# Mutating a nanobody against a Bacteroidota Lon protease

The target is Lon, an ATP-dependent protease, from Bacteroidota; the sequence here may cover just one domain.

Target sequence: MKANLAMTGEITLRGKVLPVGGIKEKILAAKRAGIKELILCAANRKDIDEINPEYLQGLAFHYVEDIREVIDLALLNEKVSNPIF

Starting nanobody (VHH, 123 residues): QVQLQESGGGLVQAGSSLRLACAATGSPISNYITGWYRQAPGKQRGMVAIIFPNGNTEYADSVKGRFTISRDNAKNTVYLQMNSLKPEDTATYYCHALLLEPGPGFLLPHLYWGQGTQVTVSS

Computed backbone of the complex, before any changes:
């Protein structure tokens, strides 16, 4: 089972997901690694909106503010990739 | 890689207390963002409490003041003390552990779950 979900952002000690720079470079790295879904801080949505959609093909984006949302997304991804309950 | 086993669930009356335990093997639980989620029939799994490697905790609003999450590193176990239980707390309780593995320019989340323990609160 290959990794399908990745995230970027800085995680605070209280579990908040903070925005980071270098979004285009991180998208390219994720695509090279075969990642299909990328979690970003909600404040980084504007950086995605500014990128030519051609560079975004093949990726689904999820925007979060809190680590709880990352857990929820990882749970959903595990059901699709490895449906053992 | 970590394996998680929950225990301590049961059938109790409203107002009672229960203590759930999540015993971890294969890796130190203190390295993970760990916690408890719960799922009632027909509902999505929802967050209850989280404890971070540094010991900081977060709670769902519905359980604040009634539930306490804690960790015993010597026993490699995370606990959920549940006081003043209500029928609305009836659910299967799942322990989880999240590891954020560094990758090239991003993090890879690895999420591990226990099999769950049933808590039923009758009025």
């Amino acid at each position: 089972m290959k990794a399908n979900l990745a995230m970027t952002g800085e995680i605070t000690l209280r579990g908040k997901v903070l925005p980071v720079g270098g979004i285009k470079e991180k998208i390219l790295a994720a695509k090279r690694a075969g990642i299909k879904e990328l979690i970003l801080c909600a404040a980084n949505r504007k950086d995605i909106d500014e990128i030519n959609p051609e560079y975004l093909q093949g990726l689904a984006f999820h925007y979060v503010e809190d680590i709880r949302e990352v857990i929820d997304l990882a749970l959903l991804n595990e059901k699709v990739s490895n449906p053992i309950f | 890689q970590v394996q998680l086993q929950e225990s301590g669930g049961g059938l109790v009356q409203a107002g009672s207390s229960l203590r759930l335990a999540c015993a971890a093997t294969g890796s130190p639980i203190s390295n993970y963002i760990t916690g408890w989620y719960r799922q009632a029939p027909g509902k999505q799994r929802g967050m209850v409490a989280i404890i971070f490697p540094n010991g900081n905790t977060e709670y769902a609003d519905s359980v604040k003041g009634r539930f306490t999450i804690s960790r015993d590193n010597a026993k490699n176990t995370v606990y959920l003390q549940m006081n003043s239980l209500k029928p609305e707390d009836t659910a299967t309780y799942y322990c989880h552990a999240l590891l954020l593995e560094p990758g090239p320019g991003f993090l890879l989340p690895h999420l591990y779950w226990g099999q769950g323990t049933q808590v039923t609160v009758s009025s």

Numbering runs sequentially along each chain, not by an antibody scheme. The target's site comprises a strand (L5 to M7), a stretch from I11 to G15, and helical surfaces at E25 to A33 and I67 to L75. It is largely nonpolar, with charged residues such as R14, K26 and R68 among the aliphatic ones.

Every structure here, and every gain, loss or tie, is a computed estimate rather than a measurement. Each variant is built on the incumbent, the best design so far, and compared with it.

## P28S, P53R, E58D and L107P

Binder P28 and P53 have no lasting target contact, E58 forms a salt bridge with target R14, and L107 lies against target M7 and hydrogen-bonds to it, backbone to backbone. The variant comes out far behind in the prediction, with no reliable binding mode. Proline lacks an amide hydrogen and restricts the backbone, so L107P may disrupt the pairing with M7, though the other mutations could contribute.

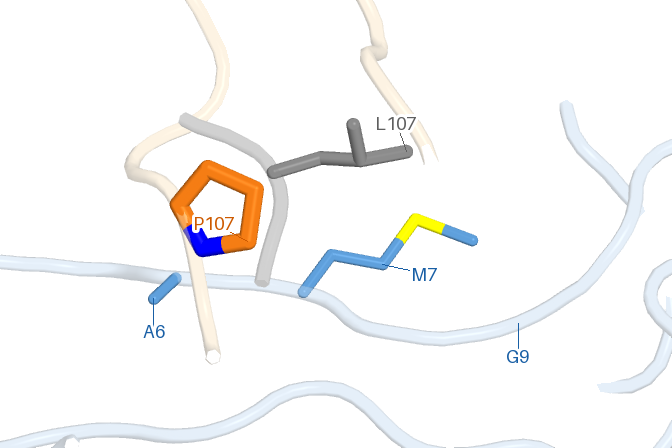
L107P near target A6, M7 and G9, with the old side chain gray, the new one orange and target residues blue. Each close-up shows one of several predicted models, with close polar atoms joined by dashes; some don't hold up in repeat predictions, and the text doesn't count them.

## I50W and P109V

In CDR2, binder I50 rests on target R68; in CDR3, P109 touches target L5 and A6. The pair is computed to be neutral, so the starting design stays. W50 extends to target I71 and D72, while V109 adds a backbone hydrogen bond to L5 and contact with M7. However, binder I33 and F52 lose target I67, and F52 also loses R14, so gains and losses may cancel.

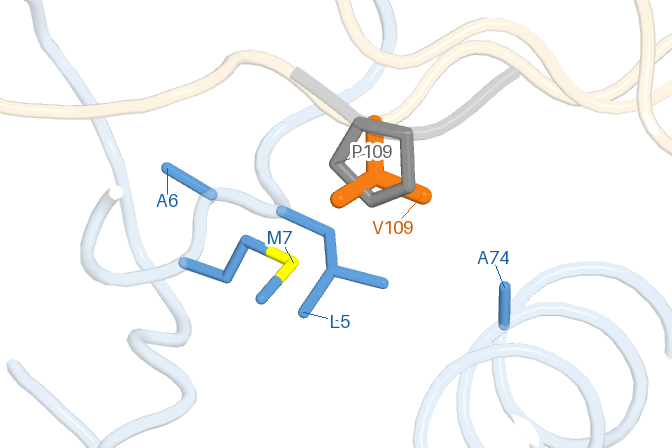
P109V with target L5, A6, M7 and A74.

## N56S

Binder N56, in CDR2, hydrogen-bonds to the backbone of target L13. Serine comes out ahead in the prediction, and N56S enters the incumbent. The shorter side chain only grazes L13, so the contacts do not explain the gain.

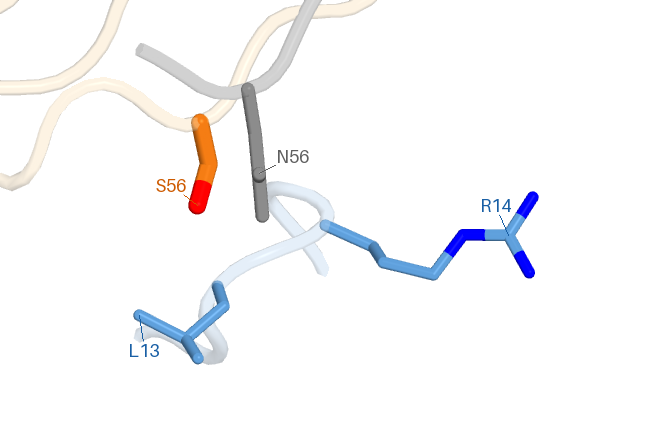
N56S beside target L13 and R14.

## G105L

The backbone of binder G105, in CDR3, hydrogen-bonds to target K26. Leucine is computed to be unfavorable and is set aside. It merely brushes target T8, K26 and A29. Binder F106 gains target K26 and L38 but loses A33, and binder L100 leaves M7. In this background, the loop seems to shift without seating the leucine.

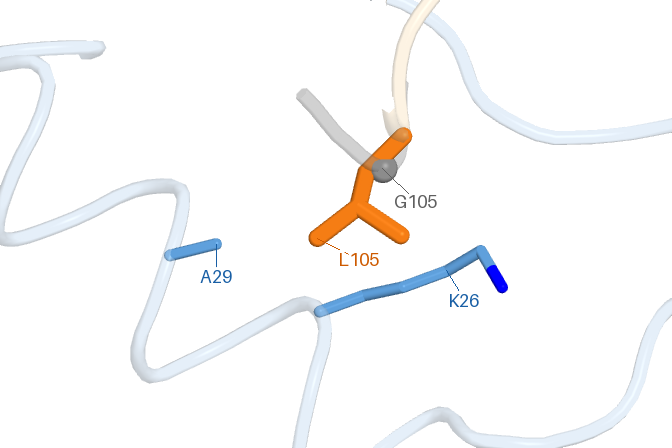
G105L beside target K26 and A29.

## F52Y and G105L

The same mutation at binder G105, which bonds to target K26, now accompanies one at F52, a CDR2 ring lying against target R14, G15 and I67. Together they fall far behind in the prediction. Y52 keeps those partners and binder S56 bonds to the target L13 backbone, but CDR3 shifts as before. The larger deficit suggests that tyrosine adds a cost of its own here.

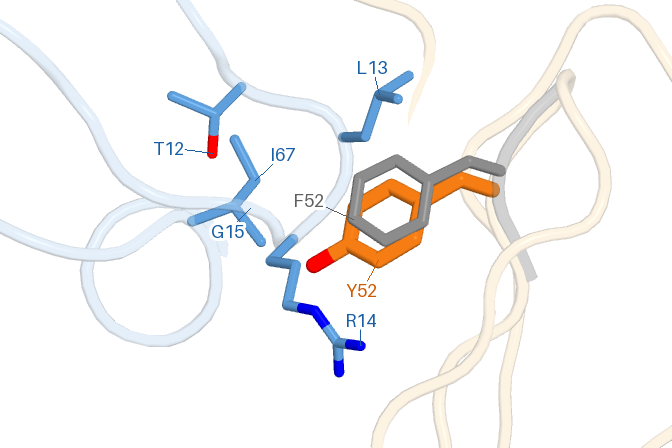
F52Y with target T12, L13, R14, G15 and I67.

## F52Y

Here the only change is a hydroxyl on binder F52, the ring against target R14, G15 and I67. It is computed to be unfavorable, and phenylalanine stays. Tyrosine touches the same residues, leaving the loss unexplained by contacts; its hydroxyl may lack a good partner in these surroundings.

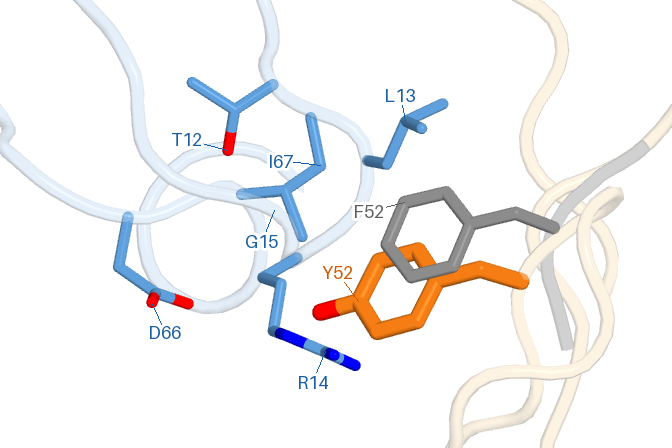
F52Y among target T12 to G15, D66 and I67.

## P109V

Binder P109 sits on the target strand at L5 and A6. Valine alone comes out level in the prediction and is not adopted. It supplies the amide hydrogen that proline lacks, bonds to the L5 backbone and reaches target M7 and V70; binder S56 also bonds to target L13. These gains may be offset by binder G105 losing its bond to K26 and L108 leaving A6.

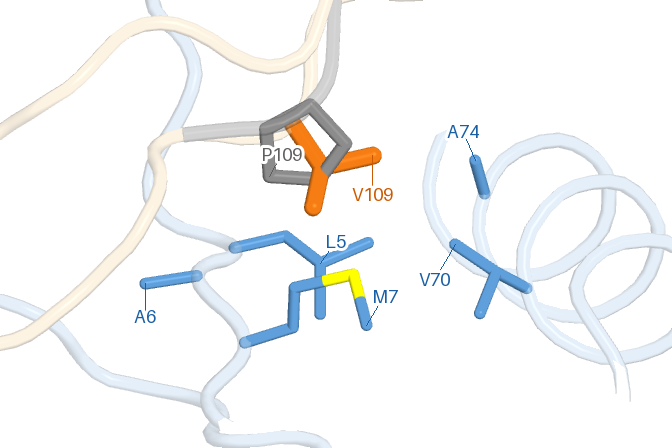
P109V with target L5, A6, M7, V70 and A74.

## P104T, G105A, F106S and L107A

In this run of CDR3, P104 skims target A29, G105 bonds to K26, F106 nestles among A6, A29, A30, A33 and I35, and L107 pairs with M7. The prediction puts the variant far behind. T104 has no stable contact, A105 touches A29, S106 contacts only M7, and A107 keeps just the backbone bond. Emptying the nonpolar pocket around binder F106 is a likely cost, though it is not tested alone.

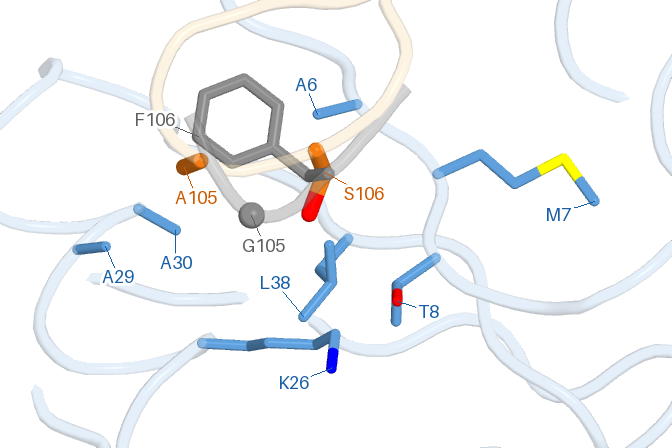
F106S and G105A with target A6, M7, T8, K26, A29, A30 and L38.

## S56G, L98D, L100M and L108E

Binder S56 grazes target L13, while three CDR3 leucines cover nonpolar target residues: L98 on I67 and I71, L100 on M7, and L108 on A6. The set is computed to be strongly unfavorable, and no dependable complex emerges. Carboxylates are costly to bury without a partner, which makes L98D a particular suspect among the four.

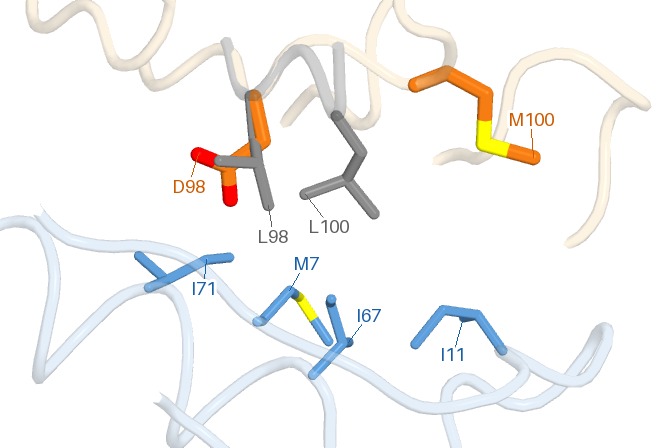
L100M and L98D, laid onto the earlier design's pose, with target M7, I11, I67 and I71.

## F52Y, N54G, E58D and P109V

Binder F52 contacts target R14, G15 and I67, N54 touches L13, E58 forms a salt bridge with R14, and P109 rests on L5 and A6. This combination comes out ahead in the prediction, and all four mutations join N56S in the incumbent.

Y52 keeps its partners, G54 makes no lasting contact, and the shorter D58 switches its salt bridge to target R68. V109 repeats the gains and losses it showed alone, including the backbone bond to target L5. Since F52Y alone was unfavorable and P109V neutral, the benefit probably involves N54G, E58D or an interplay among the mutations.

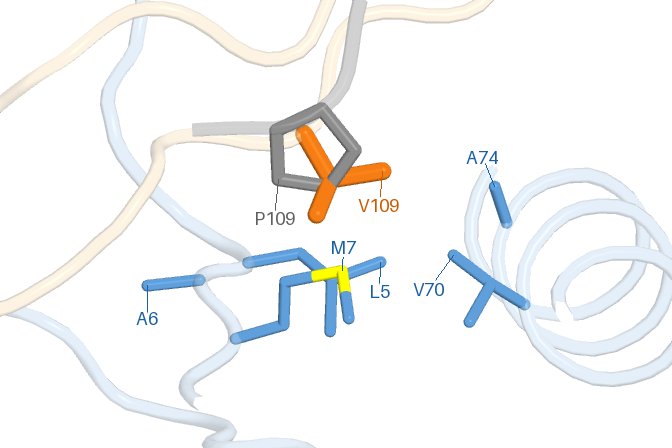
P109V against target L5, A6, M7, V70 and A74.

## G105L and L107S

Binder G105 now only brushes target T8 and K26, while L107 meets target M7 through both backbone and side chain. The variant is computed to be unfavorable and is dropped. L105 settles on target K26 and A29, but S107 retains only the backbone bond, and binder F106 loses target A33. Less nonpolar cover over M7 may matter, although G105L has carried a cost before.

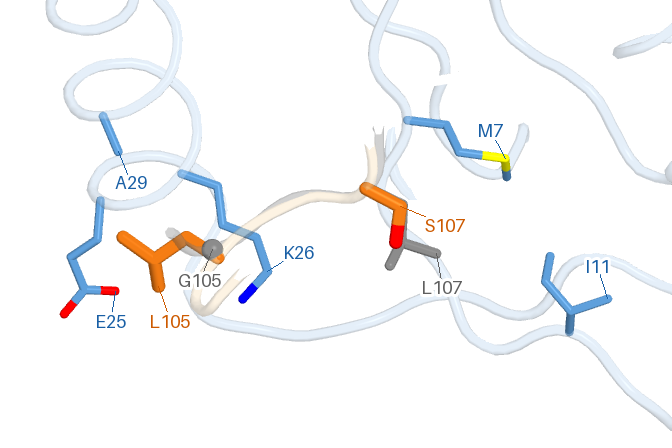
L107S and G105L with target M7, I11, E25, K26 and A29.

## I33W, Y59A, L100F and L108I

Binder I33, in CDR1, touches target I67, Y59 skims R68, L100 contacts M7, and L108 lies on A3. The variant comes out behind in the prediction. W33 adds target I11, F100 adds I11, I67 and V70, A59 loses contact, and I108 stays on A3. Meanwhile binder S56 loses its bond to L13 and V109 leaves V70. Two large rings converging on one patch may displace their neighbors.

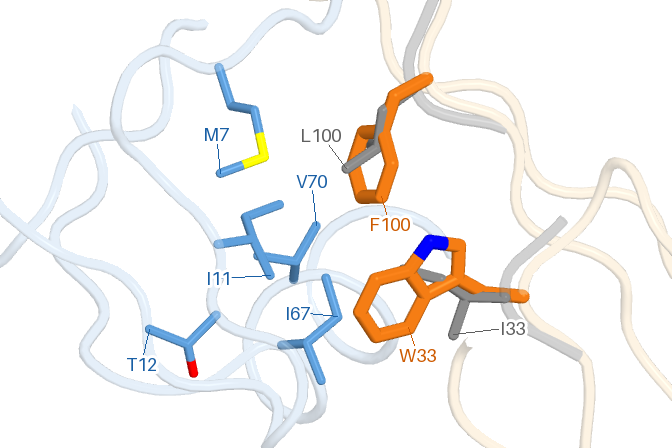
L100F and I33W with target M7, I11, T12, I67 and V70.

## G103R and G105L

Of these CDR3 glycines, G103 has no regular target contact and G105 lightly touches target T8 and K26. The pair is computed to be favorable, and both mutations pass into the incumbent.

L105 now lies along the target helix at E25, K26 and A29, and binder F106 keeps its pocket, although V109 loses target V70. R103 makes no lasting contact. Replacing a flexible glycine there may help shape the loop so that leucine fits, but neither mutation is tested alone in this background.

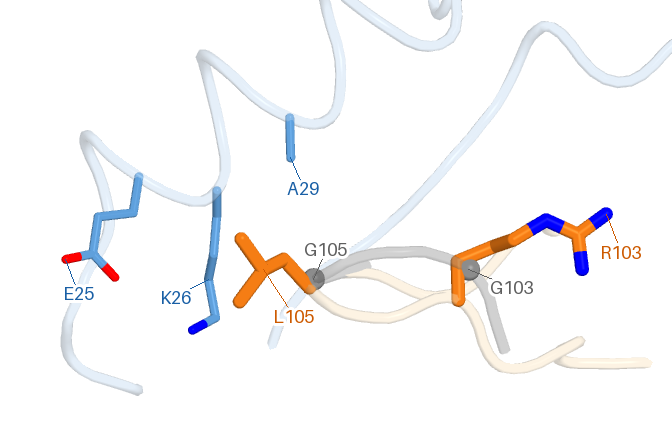
G105L and G103R with target E25, K26 and A29.

## L107Y

Binder L107 leans on target M7 and pairs with its backbone. Tyrosine ties in the prediction, so leucine remains. Y107 preserves both interactions, suggesting that either large side chain can cover the methionine.

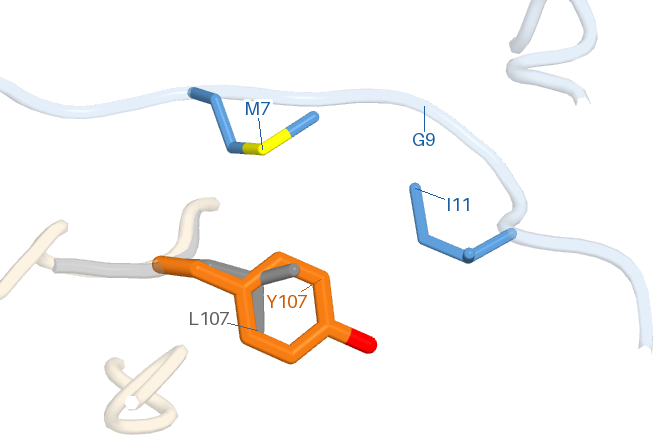
L107Y with target M7, G9 and I11.

## S56N

Binder S56 hydrogen-bonds to the backbone of target L13, and this mutation restores the original asparagine. The change is computed to be neutral, and serine stays. N56 makes the same bond, so serine's earlier advantage apparently depends on the surrounding sequence.

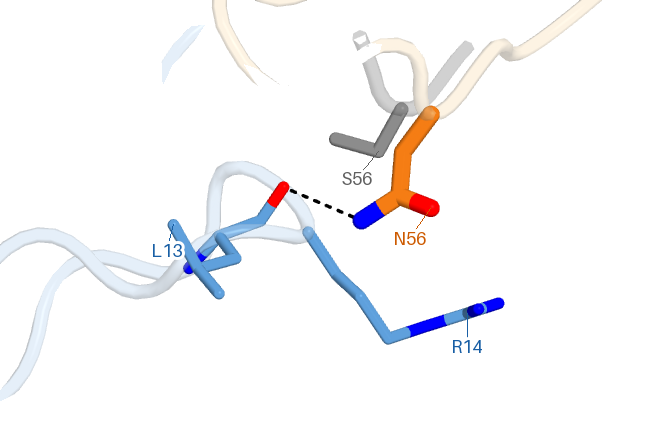
S56N beside target L13 and R14.

## L105E

Binder L105 lies across target E25, K26 and A29. Glutamate comes out even in the prediction, leaving the incumbent unchanged. E105 keeps K26 and A29, gives up E25 and forms a salt bridge with K26. The charge pairing plausibly compensates for lost nonpolar contact.

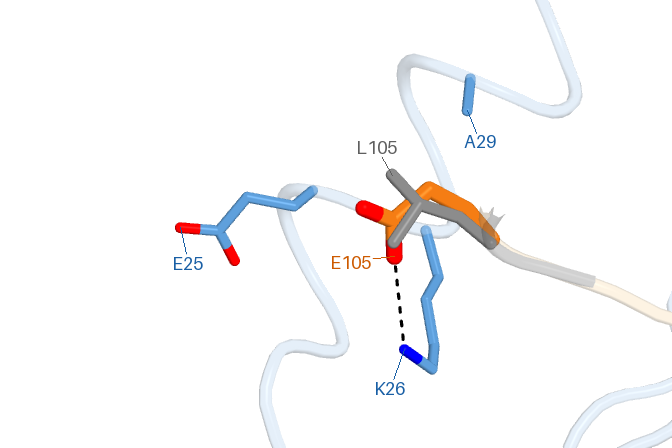
L105E with target E25, K26 and A29.

## D58Y, L100N, F106G and Y112W

Binder D58 forms the salt bridge to target R68, L100 touches M7, F106 fills the alanine-rich pocket, and Y112 has no consistent contact. The variant falls far behind in the prediction and cannot be placed on the target with confidence. It removes a charge, a nonpolar contact and the pocket's ring at once, so the loss cannot be apportioned.

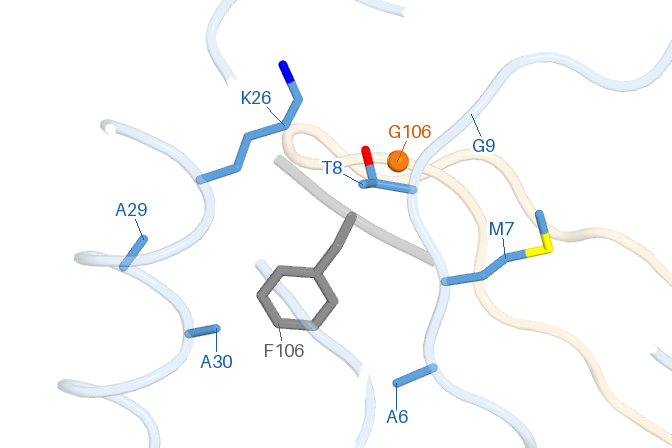
F106G with target A6 to G9, K26, A29 and A30.

## Y52F, L105G, L107P and V109P

Binder Y52 contacts target R14, G15 and I67, and L105 covers E25, K26 and A29. Binder L107 and V109 make backbone bonds to target M7 and L5, respectively. These mutations are computed to be strongly unfavorable, with no trustworthy binding mode. Three restore starting residues, which casts suspicion on L107P: both variants carrying it lose a defined pose, perhaps because proline disrupts the strand pairing.

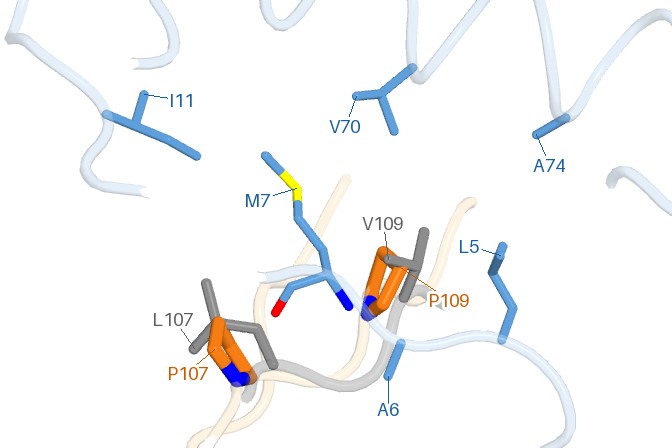
V109P and L107P with target L5, A6, M7, I11, V70 and A74.

## I50V, L100V, L108Q and Y112S

Binder I50 touches target R68, L100 touches M7, L108 skims L5, A6 and I35, and Y112 makes no stable contact. The prediction leaves this variant far behind. V50 keeps R68, V100 trades M7 for I67, and Q108 and S112 only graze the start of the target chain. Despite some new contacts elsewhere, binder Y52 loses target I67, S56 its bond to L13, and L105 its contact with E25. The smaller or more polar side chains may loosen the fit collectively.

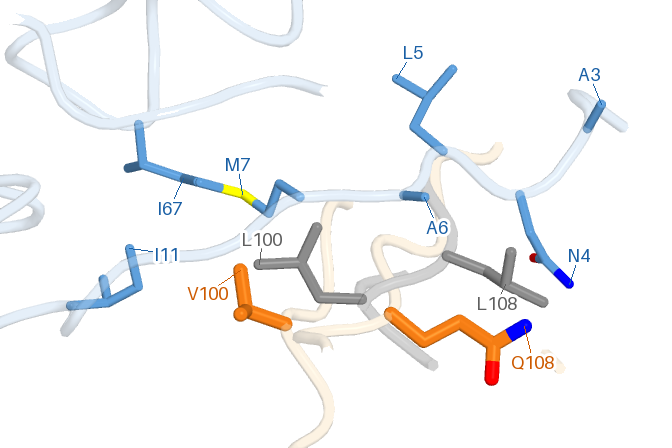
L100V and L108Q with target A3 to M7, I11 and I67.

## The final design

The best design overall carries F52Y, N54G, N56S, E58D, G103R, G105L and P109V. It comes out far ahead of the start in the prediction, and its interface is modelled with confidence.

Final sequence: QVQLQESGGGLVQAGSSLRLACAATGSPISNYITGWYRQAPGKQRGMVAIIYPGGSTDYADSVKGRFTISRDNAKNTVYLQMNSLKPEDTATYYCHALLLEPRPLFLLVHLYWGQGTQVTVSS

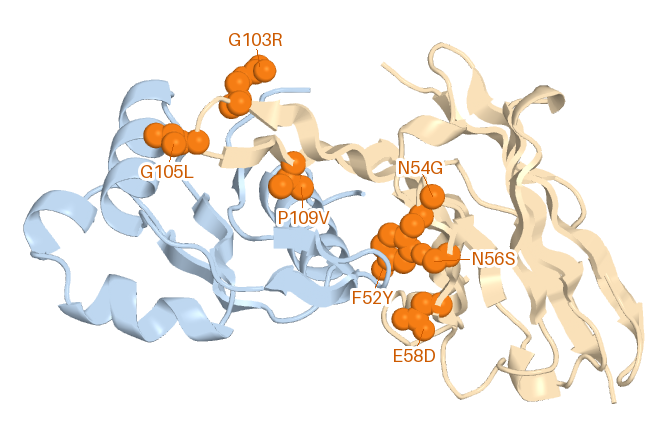
The whole final complex, with the target pale blue, the binder pale orange and side chains that differ from the start as orange spheres.

## What this target wants from a binder

The predictions favor a CDR3 that pairs with the target strand, through binder 107 to M7 and 109 to L5. Leucine or tyrosine suits 107, and valine allows the bond at 109, though it is neutral alone. Beside them, binder F106 fills the pocket of target A6, A29, A30, A33 and I35. Position 105 accepts leucine or glutamate against target K26, but leucine is part of a gain only alongside R103.

The favored designs also keep a nonpolar surface, with binder L100 on target M7 and I33, Y37, L98, L111 and W113 over target I67, I71, A74 and L75. In CDR2 they have an aromatic ring at 52, serine or asparagine at 56 for the target L13 backbone, and an acid at 58 for a target arginine.

The predictions argue against proline at binder 107, a small residue at 106, charge at 98 and paired bulky rings at 33 and 100, although each appears only alongside other mutations. F52Y and G105L, unfavorable alone yet present in the final design, are best judged together with their neighbors.